The starting design is a 63-residue minibinder that lays a helix and part of a sheet against a largely helical patch of its target, a transposase IS200-like domain-containing protein from the Bacteroidota/Chlorobiota group. All structures and binding outcomes here come from computation, and none has been measured.

Target sequence, possibly one domain of the protein: MKYKYYKQFRLPYYNYASTNLYFVTICTYRRQEIFGKVLNGKINLSDEGKCVEDSWKMIPVVTNYADIDAFVIMPNHIHGIIAINNPDEPRELPTKAFSVRKRSLSNVVRNFKTAVTTKIRKLKNDNEYPVWQSRFYDRIIRNEKELNAIRNYIINNPTKWEEERNNPENLLM

Starting binder sequence: MIEFRFDVSKARFKRLLALFLEFKKRNPDAKLYIGRDKDSGKLKLRVIFRWNDEIYYIEVIER

The binder's helix runs past the target's Asp54, Lys57, Met58, Pro60, Val61 and Asp67. Its strands face the target's Met58, Val62 and Asn64, and a loop reaches Asn111, Thr114 and Ala115. Each mutant is compared with the working design, the best so far, which at first is the starting design.

## Mutant 1: position 19

Problem: Would a binder with glutamine in place of Leu19 outcompete the working design?

Solution: No, it is predicted to lose badly. Leu19, on the binder's helix, packs against the target's Lys57, and the mutant has no reliable pose. Leucine probably suits the hydrocarbon stem of lysine better than a polar amide does.

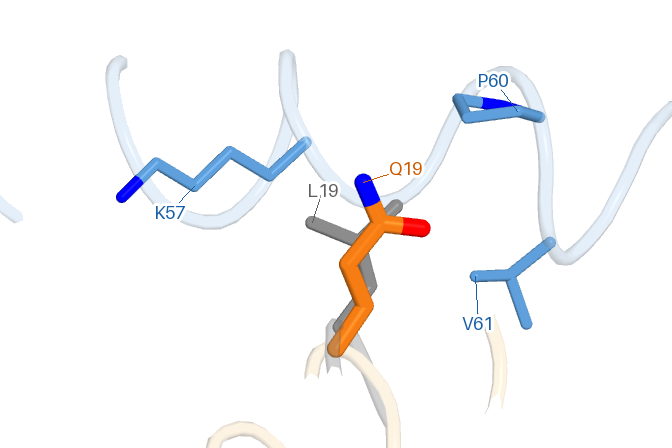
Glutamine (orange) in place of Leu19 (gray), with the target's Lys57, Pro60 and Val61 (blue). Here and below, any dashes link polar atoms that lie close in one sampled model; the text counts only contacts that most of the models share.

## Mutant 2: position 12

Problem: Does phenylalanine in place of Arg12 push affinity up or down?

Solution: Far down, by prediction. The binder's helical Arg12 forms a salt bridge with the target's Asp67 and a hydrogen bond to the backbone of Ala66. A phenyl ring can make neither, which may be why no convincing complex emerges.

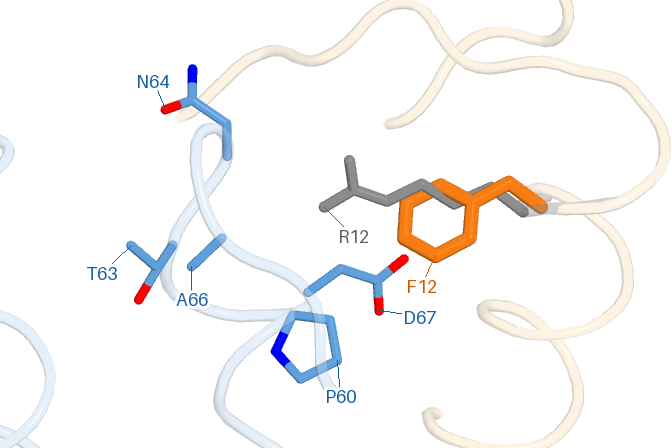
Phenylalanine in place of Arg12, laid onto the earlier pose, near the target's Ala66 and Asp67.

## Mutant 3: position 51

Problem: What happens to affinity with phenylalanine in place of Trp51?

Solution: Predicted affinity falls sharply. From the binder's third strand, Trp51 rests against the target's Ser55, Met58, Val62 and Ala115. The mutant's placement is uncertain, perhaps because a smaller ring cannot span that surface.

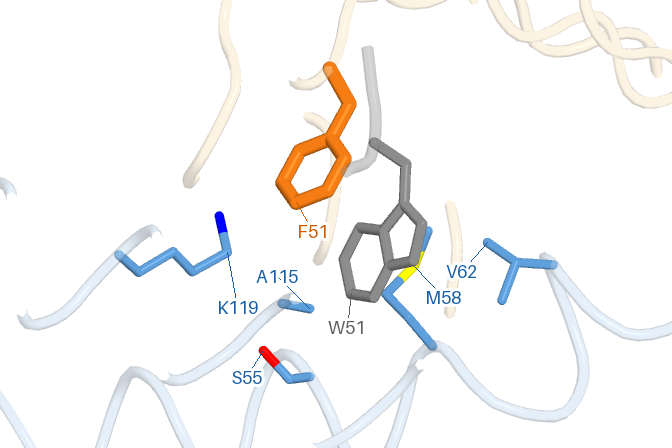
Phenylalanine in place of Trp51, laid onto the earlier pose, with the target's Ser55, Met58, Val62 and Ala115.

## Mutant 4: position 23

Problem: Is glutamate in place of Phe23 bad news for binding?

Solution: Yes, modelled binding suffers greatly. Phe23, on the binder's helix, lies against the target's Met58. Glutamate leaves no dependable pose, presumably because it trades a hydrophobic contact for a charge that is costly to bury.

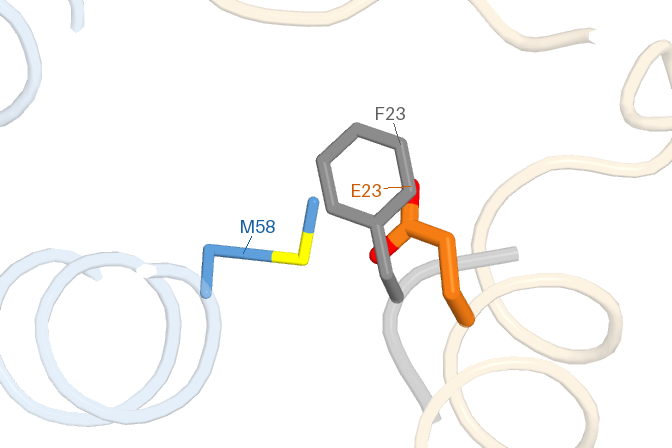
Glutamate in place of Phe23, beside the target's Met58.

## Mutant 5: position 12

Problem: Would glutamate in place of Arg12 beat the working design?

Solution: No, it is expected to lose by a wide margin, and its pose is unresolved. The substitution removes the donor for the target's Ala66 backbone and likely turns attraction to Asp67 into repulsion.

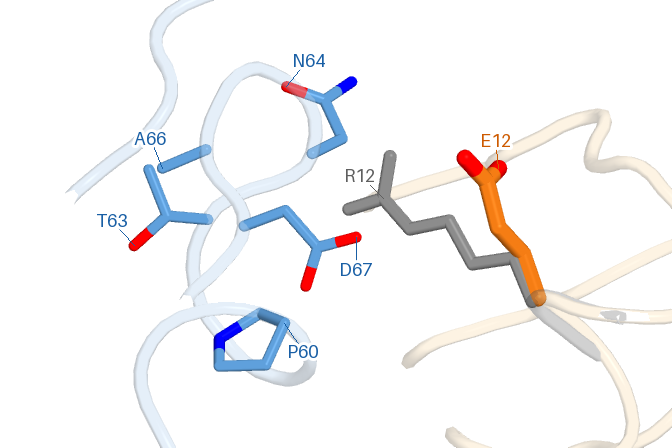
Glutamate in place of Arg12, laid onto the earlier pose, near the target's Ala66 and Asp67.

## Mutant 6: position 52

Problem: Which way does histidine in place of Asn52 move affinity?

Solution: Steeply down, in the model. Asn52, in a binder loop, hydrogen-bonds to the backbone of the target's Asn111 and Ala115 and nestles against Thr114 and Ala115. Histidine gives no settled pose. Its ring can form hydrogen bonds, but probably not with the compact amide's geometry.

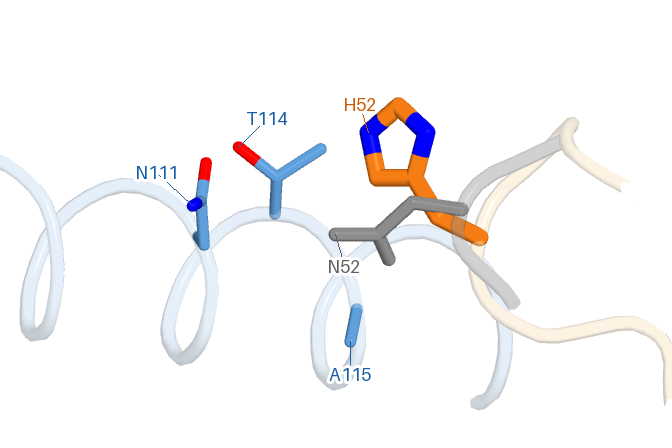
Histidine in place of Asn52, with the target's Asn111, Thr114 and Ala115.

## Mutant 7: position 27

Problem: How does affinity respond to methionine in place of Asn27?

Solution: Computed affinity drops heavily, and the binder cannot be placed with confidence. Asn27 sits in a binder loop with no lasting hold on the target, so the contacts do not explain this. It may help shape the turn after the helix.

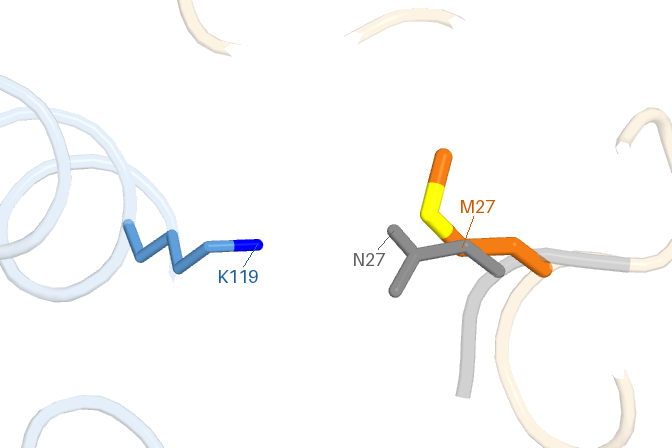
Methionine in place of Asn27, with the target's Lys119.

## Mutant 8: position 26

Problem: Does glutamate in place of Arg26 spell trouble for binding?

Solution: Yes, predicted binding weakens. Arg26, late in the binder's helix, leans on the target's Asp54 and forms a salt bridge with it. The mutant lacks a trustworthy pose, plausibly because two negative charges would now meet.

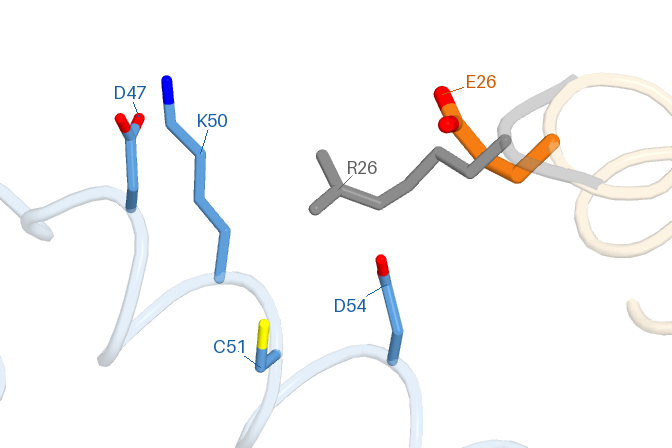
Glutamate in place of Arg26, with the target's Asp47, Lys50, Cys51 and Asp54.

## Mutant 9: position 12

Problem: Would glutamine in place of Arg12 outdo the working design?

Solution: No, it is predicted to fall far behind, with no clear binding arrangement. Glutamine could donate a hydrogen bond to the target's Ala66 backbone, but it is shorter than arginine and has no charge for Asp67. Polarity alone seems insufficient.

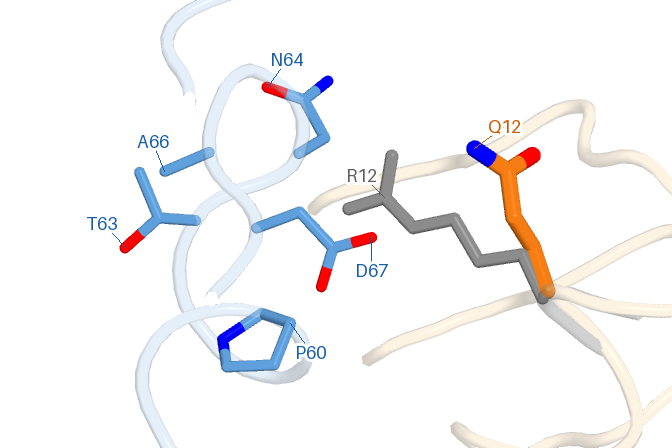
Glutamine in place of Arg12, laid onto the earlier pose, near the target's Ala66 and Asp67.

## Mutant 10: position 58

Problem: Does arginine in place of Ile58 raise or lower affinity?

Solution: It lowers predicted affinity. Ile58, on the binder's fourth strand, only grazes the target's Val61. Arginine hydrogen-bonds to the backbone of Val61 and Val62 and packs against Val62, while the binder's Phe4 loses its contact with Val62. That loss, or the cost of a charge beside valines, may outweigh the new bonds.

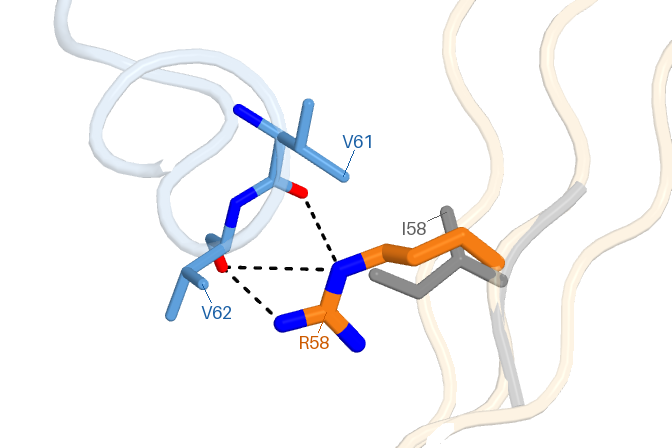
Arginine in place of Ile58, with the target's Val61 and Val62.

## Mutant 11: position 22

Problem: What becomes of affinity with glycine in place of Glu22?

Solution: Modelled affinity falls, and the pose becomes doubtful. The binder's Glu22 forms a salt bridge with the target's Lys57. Losing that pairing is the likely cause, and flexible glycine may also loosen the helix it sits in.

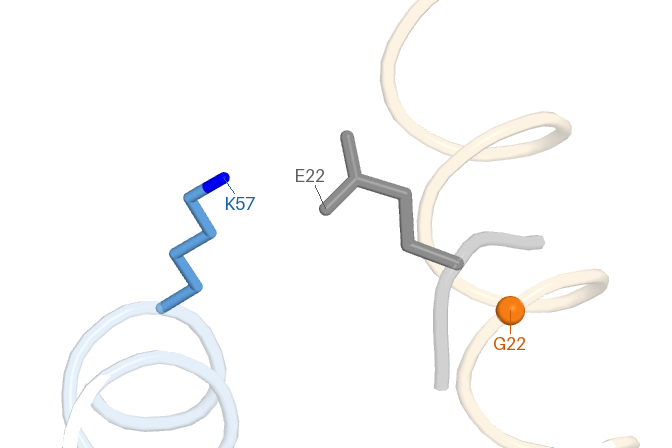
Glycine in place of Glu22, near the target's Lys57.

## Mutant 12: position 51

Problem: Is tyrosine in place of Trp51 harmful to binding?

Solution: Yes, severely, according to the prediction, which finds no firm pose. Like phenylalanine, tyrosine has a single ring. Its hydroxyl apparently cannot replace tryptophan's broad coverage of the target's Ser55, Met58, Val62 and Ala115.

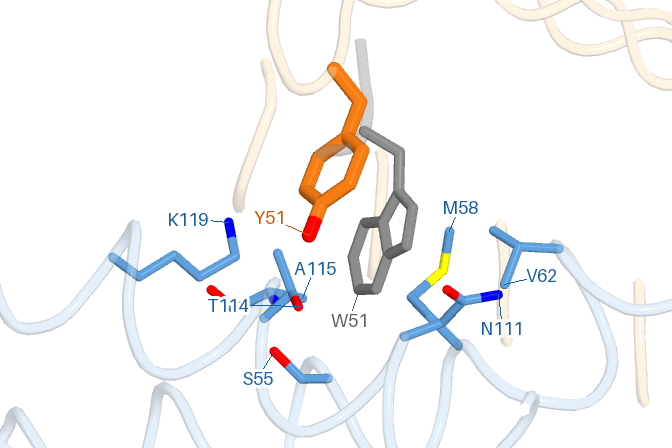
Tyrosine in place of Trp51, laid onto the earlier pose, with target residues including Ser55, Met58, Val62 and Ala115.

## Mutant 13: position 52

Problem: Would leucine in place of Asn52 win against the working design?

Solution: No, it is expected to lose, and its docking is uncertain. Leucine resembles asparagine in shape, but its side chain cannot hydrogen-bond to the target's Asn111 and Ala115 backbone. With the histidine result, this suggests that both shape and polarity matter.

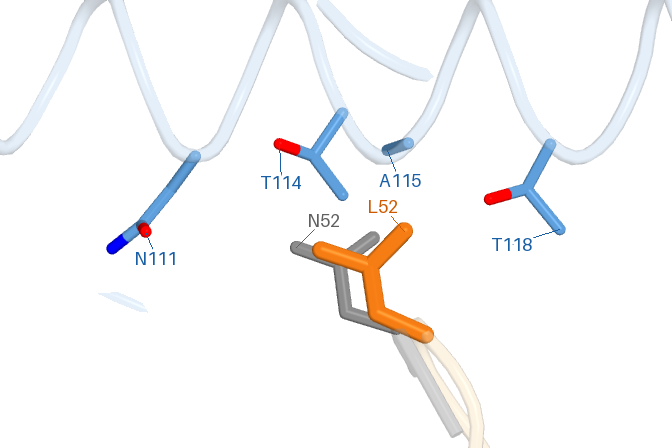
Leucine in place of Asn52, laid onto the earlier pose, with the target's Asn111, Thr114, Ala115 and Thr118.

## Mutant 14: position 16

Problem: Does proline in place of Leu16 send affinity up or down?

Solution: A long way down, as computed, leaving no credible pose. The binder's Leu16 packs against the target's Pro60 and Val61. Proline has less reach and lacks the backbone hydrogen that a helix needs, so it probably disturbs both contact and fold.

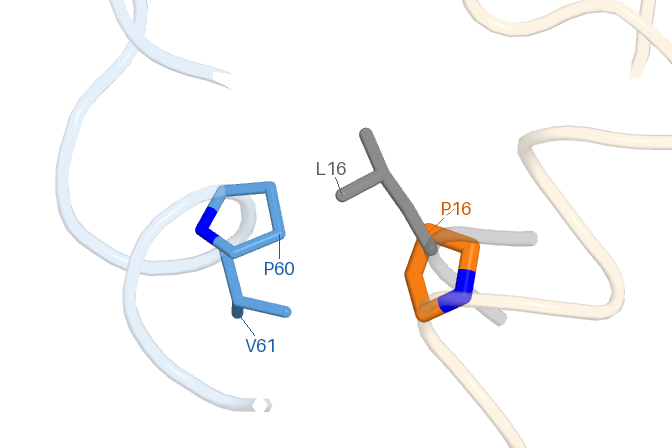
Proline in place of Leu16, with the target's Pro60 and Val61.

## Mutant 15: position 12

Problem: What does asparagine in place of Arg12 do to affinity?

Solution: Predicted affinity plunges, and the binder has no assured position. Asparagine is short and neutral. Every replacement tried here lacks arginine's long, positively charged side chain, which appears necessary to engage the target's Asp67 and Ala66 together.

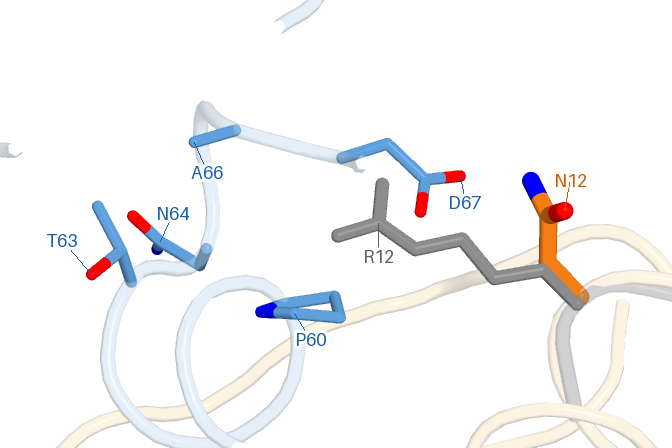
Asparagine in place of Arg12, laid onto the earlier pose, near the target's Ala66 and Asp67.

## Mutant 16: position 22

Problem: Is methionine in place of Glu22 a setback for binding?

Solution: Yes, expected binding declines, and the pose is unreliable. Methionine suits a helix, yet like glycine it cannot form a salt bridge with the target's Lys57. That points to the missing negative charge as the shared cause.

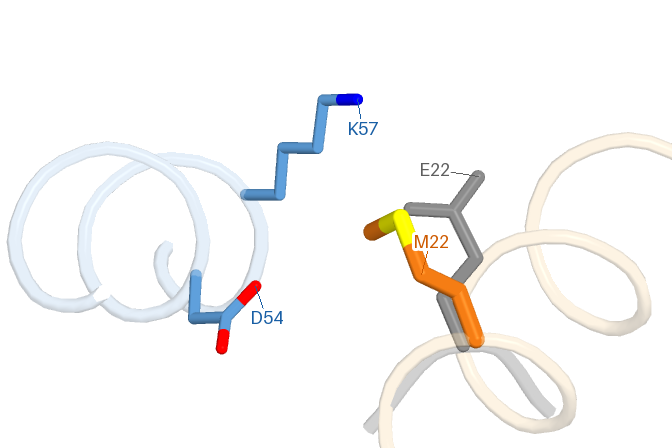
Methionine in place of Glu22, with the target's Asp54 and Lys57.

## Mutant 17: position 6

Problem: Would arginine in place of Phe6 outcompete the working design?

Solution: Yes, it is predicted to win by a wide margin. Phe6, on the binder's first strand, packs against the target's Asn64. Arginine keeps that contact and adds a hydrogen bond to the backbone of Pro60. A long hydrogen-bond donor seems to suit this polar spot better than a hydrophobic ring. This mutant becomes the working design.

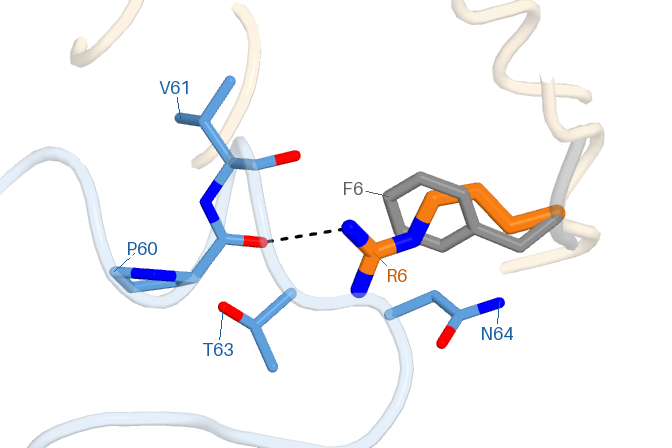
Arginine in place of Phe6, with the target's Pro60, Val61, Thr63 and Asn64.

## Mutant 18: position 4

Problem: With Arg6 retained, does aspartate in place of Phe4 push affinity up or down?

Solution: Far up, by prediction. Phe4, also on the binder's first strand, packs against the target's Val62 and Asn64. Aspartate instead accepts a hydrogen bond from Asn64, plausibly a better match for that amide. Elsewhere, the binder's Trp51 gains a hydrogen bond to the target's Asn111, while packing is lost between Arg12 and the target's Asp67 and between Leu19 and the target's Val61. The improvement may therefore partly reflect a resettled interface. This substitution is kept too.

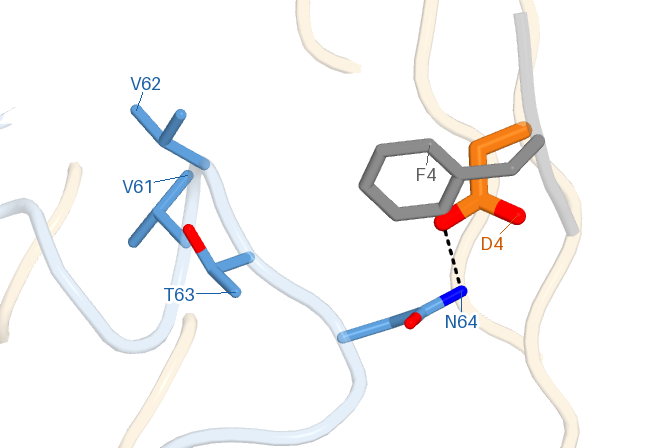
Aspartate in place of Phe4, with the target's Val61, Val62, Thr63 and Asn64.

## The final design

The best design overall carries arginine in place of Phe6 and aspartate in place of Phe4. It is predicted to bind far better than the starting design, with a confidently modelled interface in which Arg6 reaches the backbone of both Pro60 and Val61 on the target.

Final binder sequence: MIEDRRDVSKARFKRLLALFLEFKKRNPDAKLYIGRDKDSGKLKLRVIFRWNDEIYYIEVIER

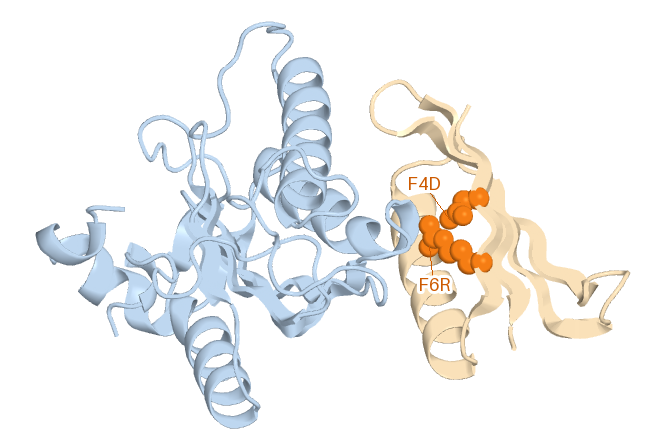
The whole final complex, with the target pale blue, the binder pale orange and the substituted side chains, Asp4 and Arg6, as orange spheres.

## What this target wants

The predictions favor hydrophobic side chains over the target's Met58, Pro60, Val61 and Val62: leucines at binder positions 16 and 19, phenylalanine at 23 and a full tryptophan at 51. The binder's Phe49 and Tyr56 also cover this patch, but are untested.

Around it, they favor complementary charges: Arg12 for the target's Asp67, Glu22 for Lys57 and Arg26 for Asp54. The binder's Arg15, also untested, pairs with Asp67 as well. Position 52 appears to need asparagine's small amide against the target's backbone. Near the target's Asn64, hydrogen-bonding side chains are preferred to phenylalanine: arginine at 6 and aspartate at 4, the latter tried only alongside Arg6.

The predictions argue against removing or reversing the paired charges, shrinking Trp51, making positions 19 or 23 polar, and putting proline or glycine in the helix. They also disfavor arginine at 58 despite its added hydrogen bonds, and methionine at 27, where the original asparagine makes no steady contact with the target.